An exposed phenylalanine juts from the first helix of ubiquitin-conjugating enzyme E2 1, from flowering plants, close to the edge of its β-sheet. That surface was the site for a 92-residue minibinder. All structures were computed rather than measured, as was every verdict on whether a change strengthened, weakened or preserved binding.

Target: MSTPARKRLMRDFKRLQQDPPAGISGAPQDNNIMLWNAVIFGPDDTPWDGGTFKLSLQFSEDYPNKPPTVRFVSRMFHPNIYADGSICLDILQNQWSPIYDVAAILTSIQSLLCDPNPNSPANSEAARMYSESKREYNRRVRDVVEQSWTAD

Starting binder: SRERREVELFNLLVLLLMLEEELREVRRILRSLSYREIYRGIQEMRRDGRDFLFSEEEFEDFEDFEEFDNSKIKKKRREILELLRRMQRRKR

Backbone model:
């Protein structure tokens, strides 16, 4: 018999396949429904366009009462993303709600790419560059977009 | 369009389902194909009675198990990889 967390995760997976938000998806890894891979495409008409960014999500049996731990596996350059790939985003921390599912989590992260939060700096170089030199910021973003295609 | 969205979903699922050692080959193949070529491959797979998406029946089986059953994922991965390699060979 499956646990409530595992049943919820299968429902989340089914929704992602049947009603996918644009440019995102996720699936459990082999033999472990509590550990997922996800991919986010960079939104069209942004510096992120063309990027294919991989993430990992680690769930607990307390999901959906607690959020998963989410990390970018792809290298990133973003004011709210730490060097180790962890993400400074309120819904993954103090503003989590059990109503959020995997689609909502990934959609929120995709939105964060194009709309950094100045109040949650995780990468001070990216945050400074975003505010002081958008041209240089966009150049660095395009570098990670290209890296997302060949990351081994 | 609906065709473009279906190719987008296919590309996402391929990247999610492949093993790490397969990803270099898969990324290279996907970059070499147009969306139209990929859509044609999806249609071919469906004509052979297969699909890259999991069926309702497959999802019901997942819900009945305490552990996630990866045999269906392994089969899907193999079928998709065969399709991609076939499409690459056609580009000559």
């Amino acid at each position: 018999m499956s646990t409530p967390a595992r049943k919820r995760l299968m429902r989340d997976f089914k929704r992602l396949q049947q009603d996918p938000p644009a440019g995102i998806s996720g699936a459990p890894q082999d033999n472990n429904i509590m550990l997922w891979n996800a991919v986010i495409f960079g939104p069209d008409d942004t510096p992120w366009d063309g990027g294919t960014f991989k993430l990992s999500l680690q769930f607990s049996e307390d999901y959906p009462n607690k959020p998963p731990t989410v990390r970018f596996v792809s290298r990133m350059f973003h004011p709210n993303i730490y060097a180790d790939g962890s993400i400074c985003l309120d819904i993954l921390q103090n503003q989590w709600s059990p109503i959020y599912d995997v689609a909502a989590i990934l959609t929120s992260i995709q939105s964060l790419l194009c709309d950094p939060n100045p109040n949650s700096p995780a990468n001070s170089e990216a945050a400074r560059m975003y505010s002081e030199s958008k041209r240089e910021y966009n150049r660095r973003v395009r570098d990670v977009v290209e890296q997302s295609w060949t990351a081994d | 369009s609906r065709e473009r969205r279906e190719v987008e979903l296919f590309n996402l699922l391929v990247l999610l389902l492949m093993l790490e050692e397969e990803l270099r080959e898969v990324r290279r193949i996907l970059r070499s194909l147009s969306y139209r070529e990929i859509y044609r491959g999806i249609q071919e797979m469906r004509r052979d009675g297969r699909d890259f998406l999991f069926s309702e029946e497959e999802f019901e089986d997942f819900e009945d198990f305490e552990e996630f059953d990866n045999s269906k994922i392994k089969k899907k991965r193999r079928e998709i990889l065969e399709l991609l390699r076939r499409m690459q060979r056609r580009k000559r």

The first mutant carried L12Y/L16T/L53Y, and predicted binding held about steady. The start could not be placed reliably on the target. In the mutant, Tyr12 on binder helix 1 lay against target Gly23, Ser25 and Phe41, Thr16 met Gly26, Ala27 and Asn37, and the binder's loop residue Tyr53 grazed Gln17 and Pro20. These contacts brought no clear gain, so the start remained the incumbent.

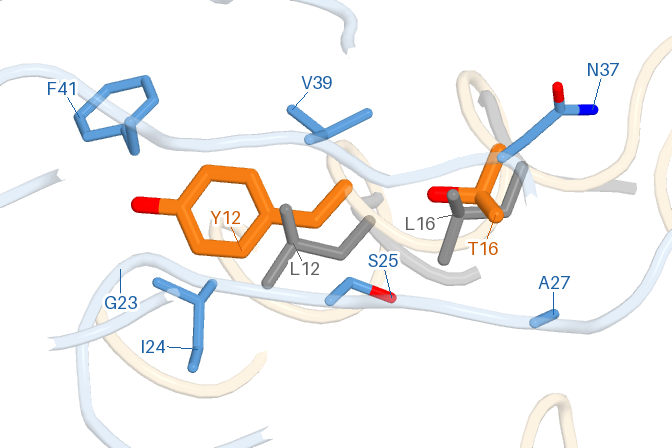
L16T and L12Y near target Gly23, Ser25, Asn37 and Phe41, with old side chains gray, new ones orange and target residues blue. Only one of the repeated predictions is pictured each time, with dashes for its possible hydrogen bonds; a bond that most other predictions lack is treated as absent in the text.

Incorporating F59Y, in binder helix 4, reduced predicted affinity. Neither version had a trustworthy pose, so no contact could explain the cost of the added hydroxyl.

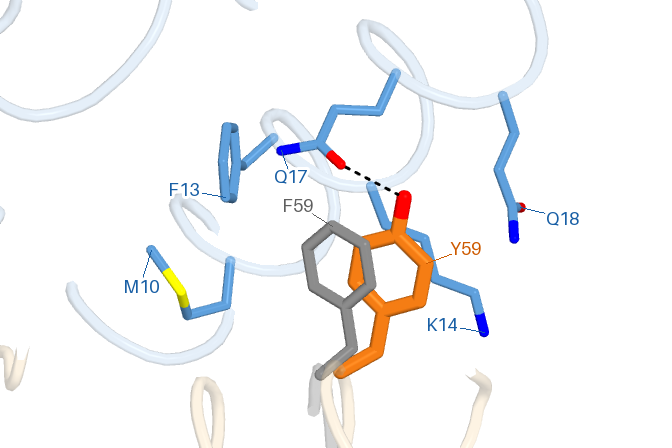
F59Y beside target Phe13, Lys14 and Gln17.

With L16A on the binder, computed binding went far above the incumbent's. The complex was now well defined, with Ala16 resting on target Gly26 and making a backbone hydrogen bond to Asn37. A methyl group probably let helix 1 settle against a flat stretch of sheet that had little room for leucine. This mutant became the incumbent.

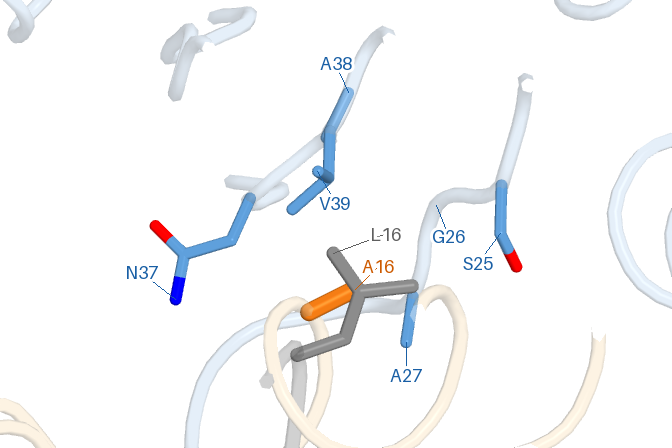
L16A opposite target Ser25, Gly26 and Asn37.

The binder with E56R/F68Y was expected to bind less avidly than the incumbent. Glu56, in helix 4, had formed a salt bridge with target Lys14 and a hydrogen bond to Gln18, whereas arginine only brushed Gln18 and carried the same charge as the lysine. In helix 5, Tyr68 kept the contact with target Ile33 but traded Met10 for Asn32.

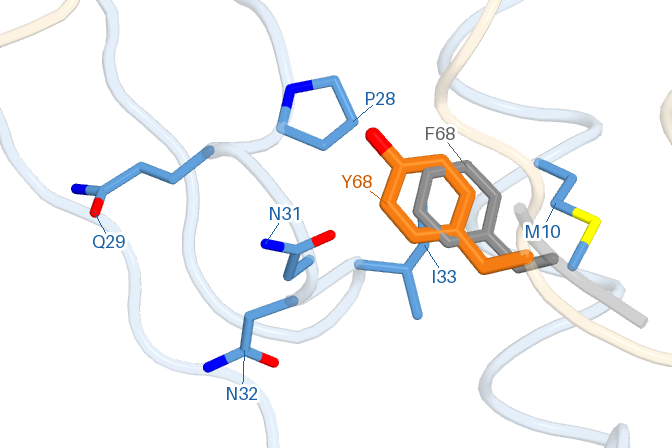
F68Y, from the double mutant, near target Met10, Asn32 and Ile33.

Given F68Y alone, the binder was predicted to bind about as well as before. The ring again left target Met10, but it lay along Asp30, Asn32 and Ile33 and hydrogen-bonded to the Gln29 backbone, apparently an even exchange. The change was not kept, but it pointed to E56R as the likely liability in the previous mutant.

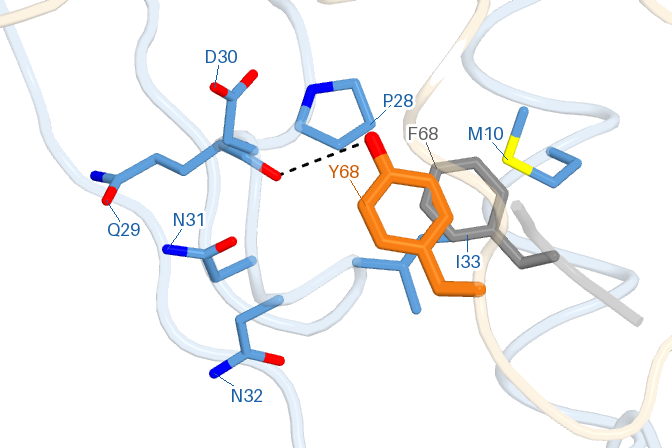
F68Y among target Met10, Gln29, Asp30 and Ile33.

In silico, E8F/E20F/K74L lowered affinity sharply. Binder Phe8 still touched target Phe41 but lacked the glutamate's hydrogen bond to the Gly23 backbone. In helix 2, Phe20 gave up a salt bridge with target Lys54 for contact with Val73, while Leu74 in helix 5 put a hydrocarbon where lysine had faced the acidic target Asp30. Lost polar pairing plausibly explained the fall, though no single change could be blamed.

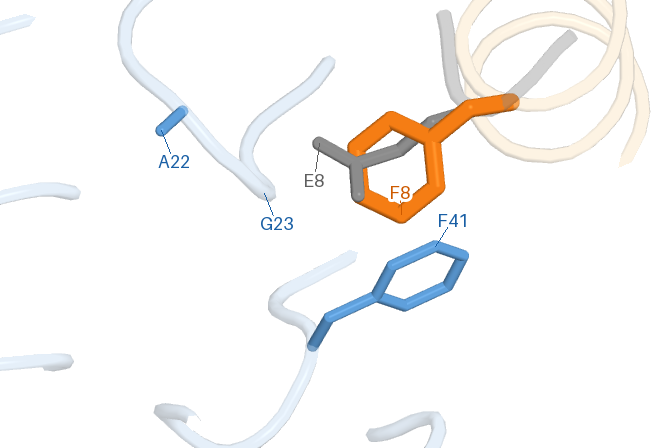
E8F beside target Ala22, Gly23 and Phe41.

Next came E20Y/F54L/K74H, and modelled binding dropped steeply. The bridge to target Lys54 disappeared again, with Tyr20 merely skimming Asp152. Leu54, in a binder loop, retained target Phe13 and the backbone hydrogen bond to Gln17 but no longer packed against that glutamine, and His74 scarcely reached Asp30. Both heavy losses had removed binder Glu20 and Lys74, so their contributions could not be separated.

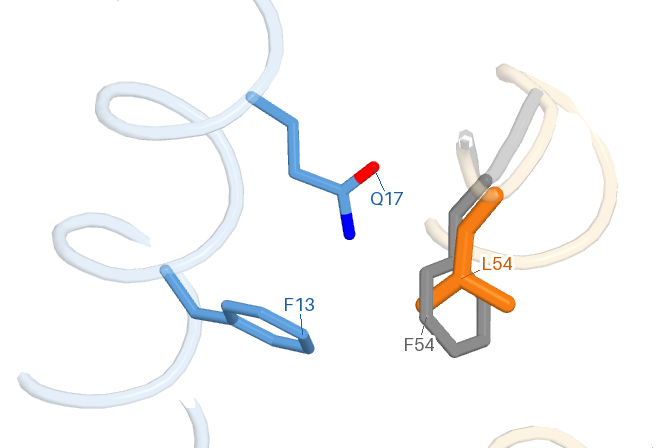
F54L next to target Phe13 and Gln17.

Incorporating L53P/E66L greatly reduced expected affinity. Binder Leu53 had only grazed target Gln17, and Glu66 in helix 5 had only grazed Ser2, yet the mutant had no dependable pose. Such light contacts did not explain the loss, although proline may have distorted the loop that presented binder Phe54.

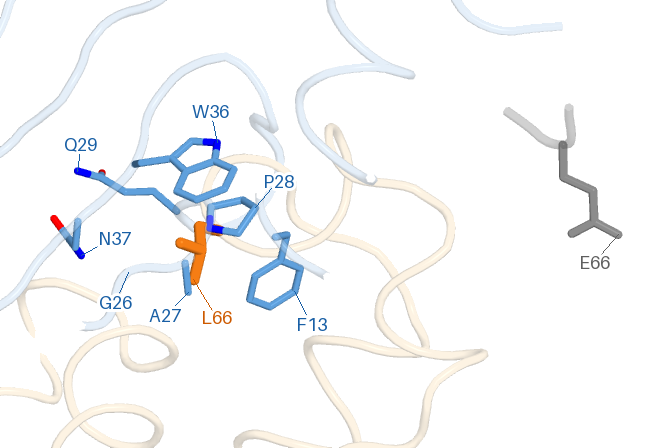
E66L laid onto the earlier design's pose, with target Phe13, Pro28 and Trp36.

R27N/F59L on the binder sent computed binding below the incumbent's. Arg27 had reached from helix 2 to hydrogen-bond with the backbone of target Ser148 and Ala151, a region the shorter asparagine hardly touched. Leu59 stayed on target Lys14 and Gln17 but exchanged Phe13 for Gln18. Either the lost hydrogen bonds or the lost aromatic pairing could have been responsible.

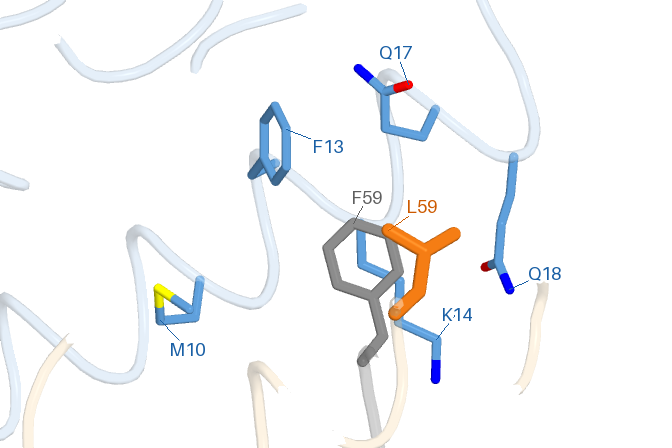
F59L facing target Phe13, Lys14, Gln17 and Gln18.

The binder with L13T/L17K/N70K was predicted to bind less avidly than the incumbent. On helix 1, Thr13 gained a hydrogen bond to target Ser25, but Lys17 made only glancing contacts where leucine had rested on Ala27. On helix 5, Lys70 still touched target Asn31 but lacked the asparagine's hydrogen bonds to Asp30 and Asn31. The losses seemed to outweigh the gain.

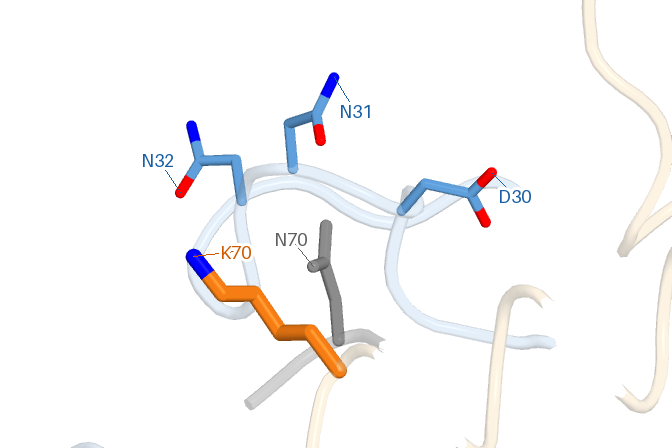
N70K by target Asp30, Asn31 and Asn32.

Given L13F/D69S, the binder was expected to bind far better. Leu13 had made only marginal contact, whereas the binder's new Phe13 pressed against the target's own Phe13 and Gln17. Asp69 in helix 5 had no lasting partner, but serine hydrogen-bonded to target Asn31. Binder Phe65 also picked up target Pro28 and Asn31, and binder Arg31 bonded to the Trp149 backbone. Either change might have driven the gain, and both were carried forward.

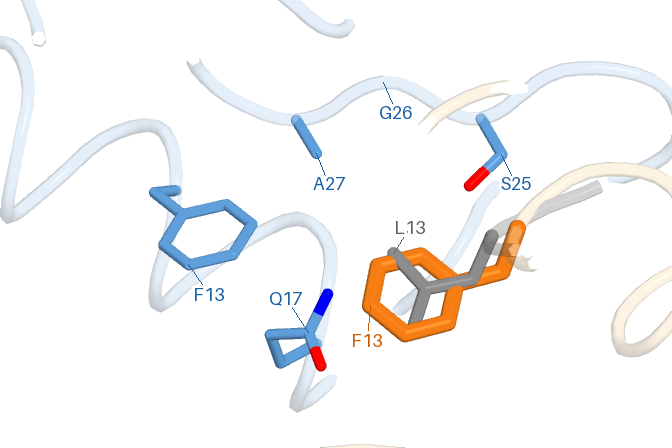
L13F near target Phe13, Gln17 and Ser25.

In silico, L9Q/L12V/R86E raised affinity. Leu9 had leaned on target Pro20, while glutamine hydrogen-bonded to the backbone of Pro21, Gly23 and Ile24, a natural job for an amide. The smaller Val12 preserved leucine's contacts with target Gly23, Ile24, Val39 and Phe41 and added Ser25. Glu86, in helix 5, had no stable target contact.

Binder Phe13 lost its recent packing, while binder Phe65 left target Asn31 and gained Leu9 and Phe13. The helix 1 changes seemed the likelier source of the improvement, and all three entered the incumbent.

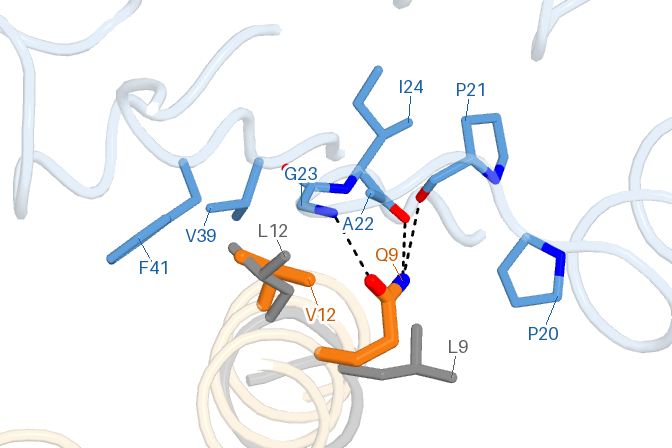
L12V and L9Q alongside target Pro21, Gly23, Ile24 and Phe41.

When E8L/A16M was tried, modelled binding fell. Leu8 stayed on target Phe41 and removed a negative charge near Asp44, which looked harmless. Met16 spread beyond alanine's footprint onto target Ala27, Asn37 and Val39, but elsewhere binder Leu19, Phe54 and Phe65 lost their respective contacts with Asp30, Gln18 and Leu9. Bulk at position 16 may have shifted the binder, consistent with the earlier preference for alanine over leucine.

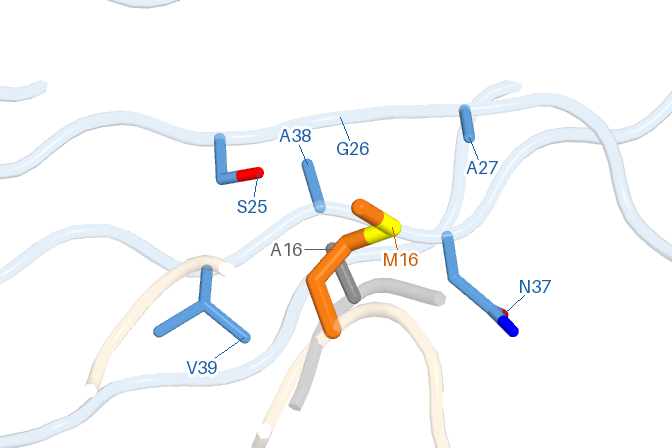
A16M over target Ser25, Gly26, Ala38 and Val39.

Incorporating R40E left predicted affinity essentially unaltered. Neither side chain at this helix 3 position engaged the target consistently, which probably explained why a charge reversal was tolerated. The incumbent stayed.

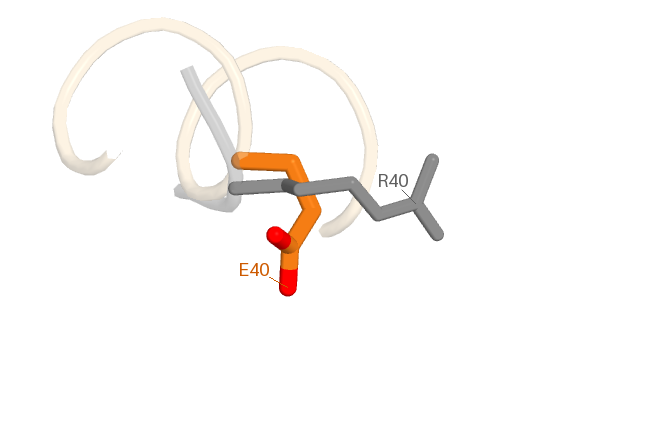
R40E, with no target residue near enough to draw.

With F13I/R31A/F54G on the binder, computed binding went far below the incumbent's. Ile13 settled on target Ser25, and Ala31 in helix 2 gave up only faint contacts with Trp149 and Thr150. Gly54 still made a backbone hydrogen bond with target Gln17, but the ring's packing against Phe13 and Gln17 was gone, as was the bond to Gln18. The missing ring and a more flexible loop were the likeliest causes, though F54G was never tested alone.

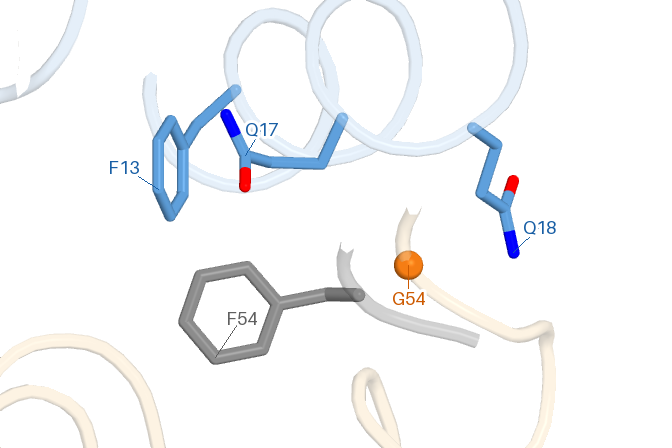
F54G beside target Phe13, Gln17 and Gln18.

The best design overall carried L9Q/L12V/L13F/L16A/D69S/R86E. It had a confidently modelled interface and was predicted to bind far better than the start.

Final binder: SRERREVEQFNVFVLALMLEEELREVRRILRSLSYREIYRGIQEMRRDGRDFLFSEEEFEDFEDFEEFSNSKIKKKRREILELLREMQRRKR

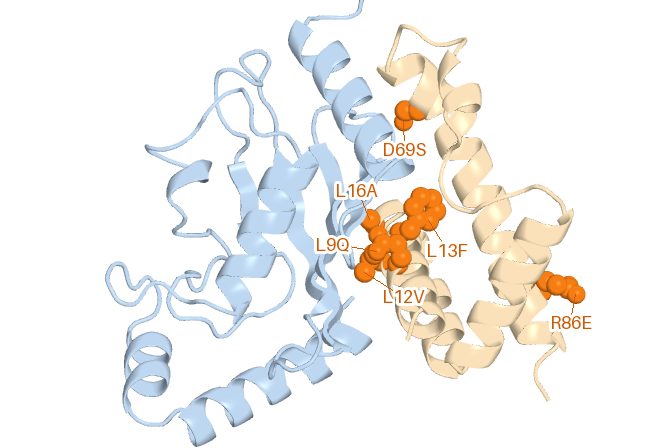
The final complex, with the target pale blue, the binder pale orange and side chains that differ from the start as orange spheres.

Against the target's sheet, the predictions favored compact side chains on binder helix 1. The clearest case was Ala16 over target Gly26, while binder Val12 and the backbone-bonding Gln9 were favored as part of a group. Around target Phe13, the preferred binder gathered Phe54, Phe59, Phe65, Phe68 and Ile73 into a hydrophobic cluster, with tyrosine tolerated at 68. Its charges were complementary, with binder Glu20, Glu56, Glu66 and Arg77 paired with target Lys54, Lys14, Arg6 and Asp30, respectively, and binder Arg27 reached the Ser148 backbone.

Although much of the evidence came from combined changes, the predictions argued against bulk at binder position 16, removing the rings at 54 or 59, proline in the loop at 53, and replacing salt-bridging glutamates with hydrophobic or positive side chains.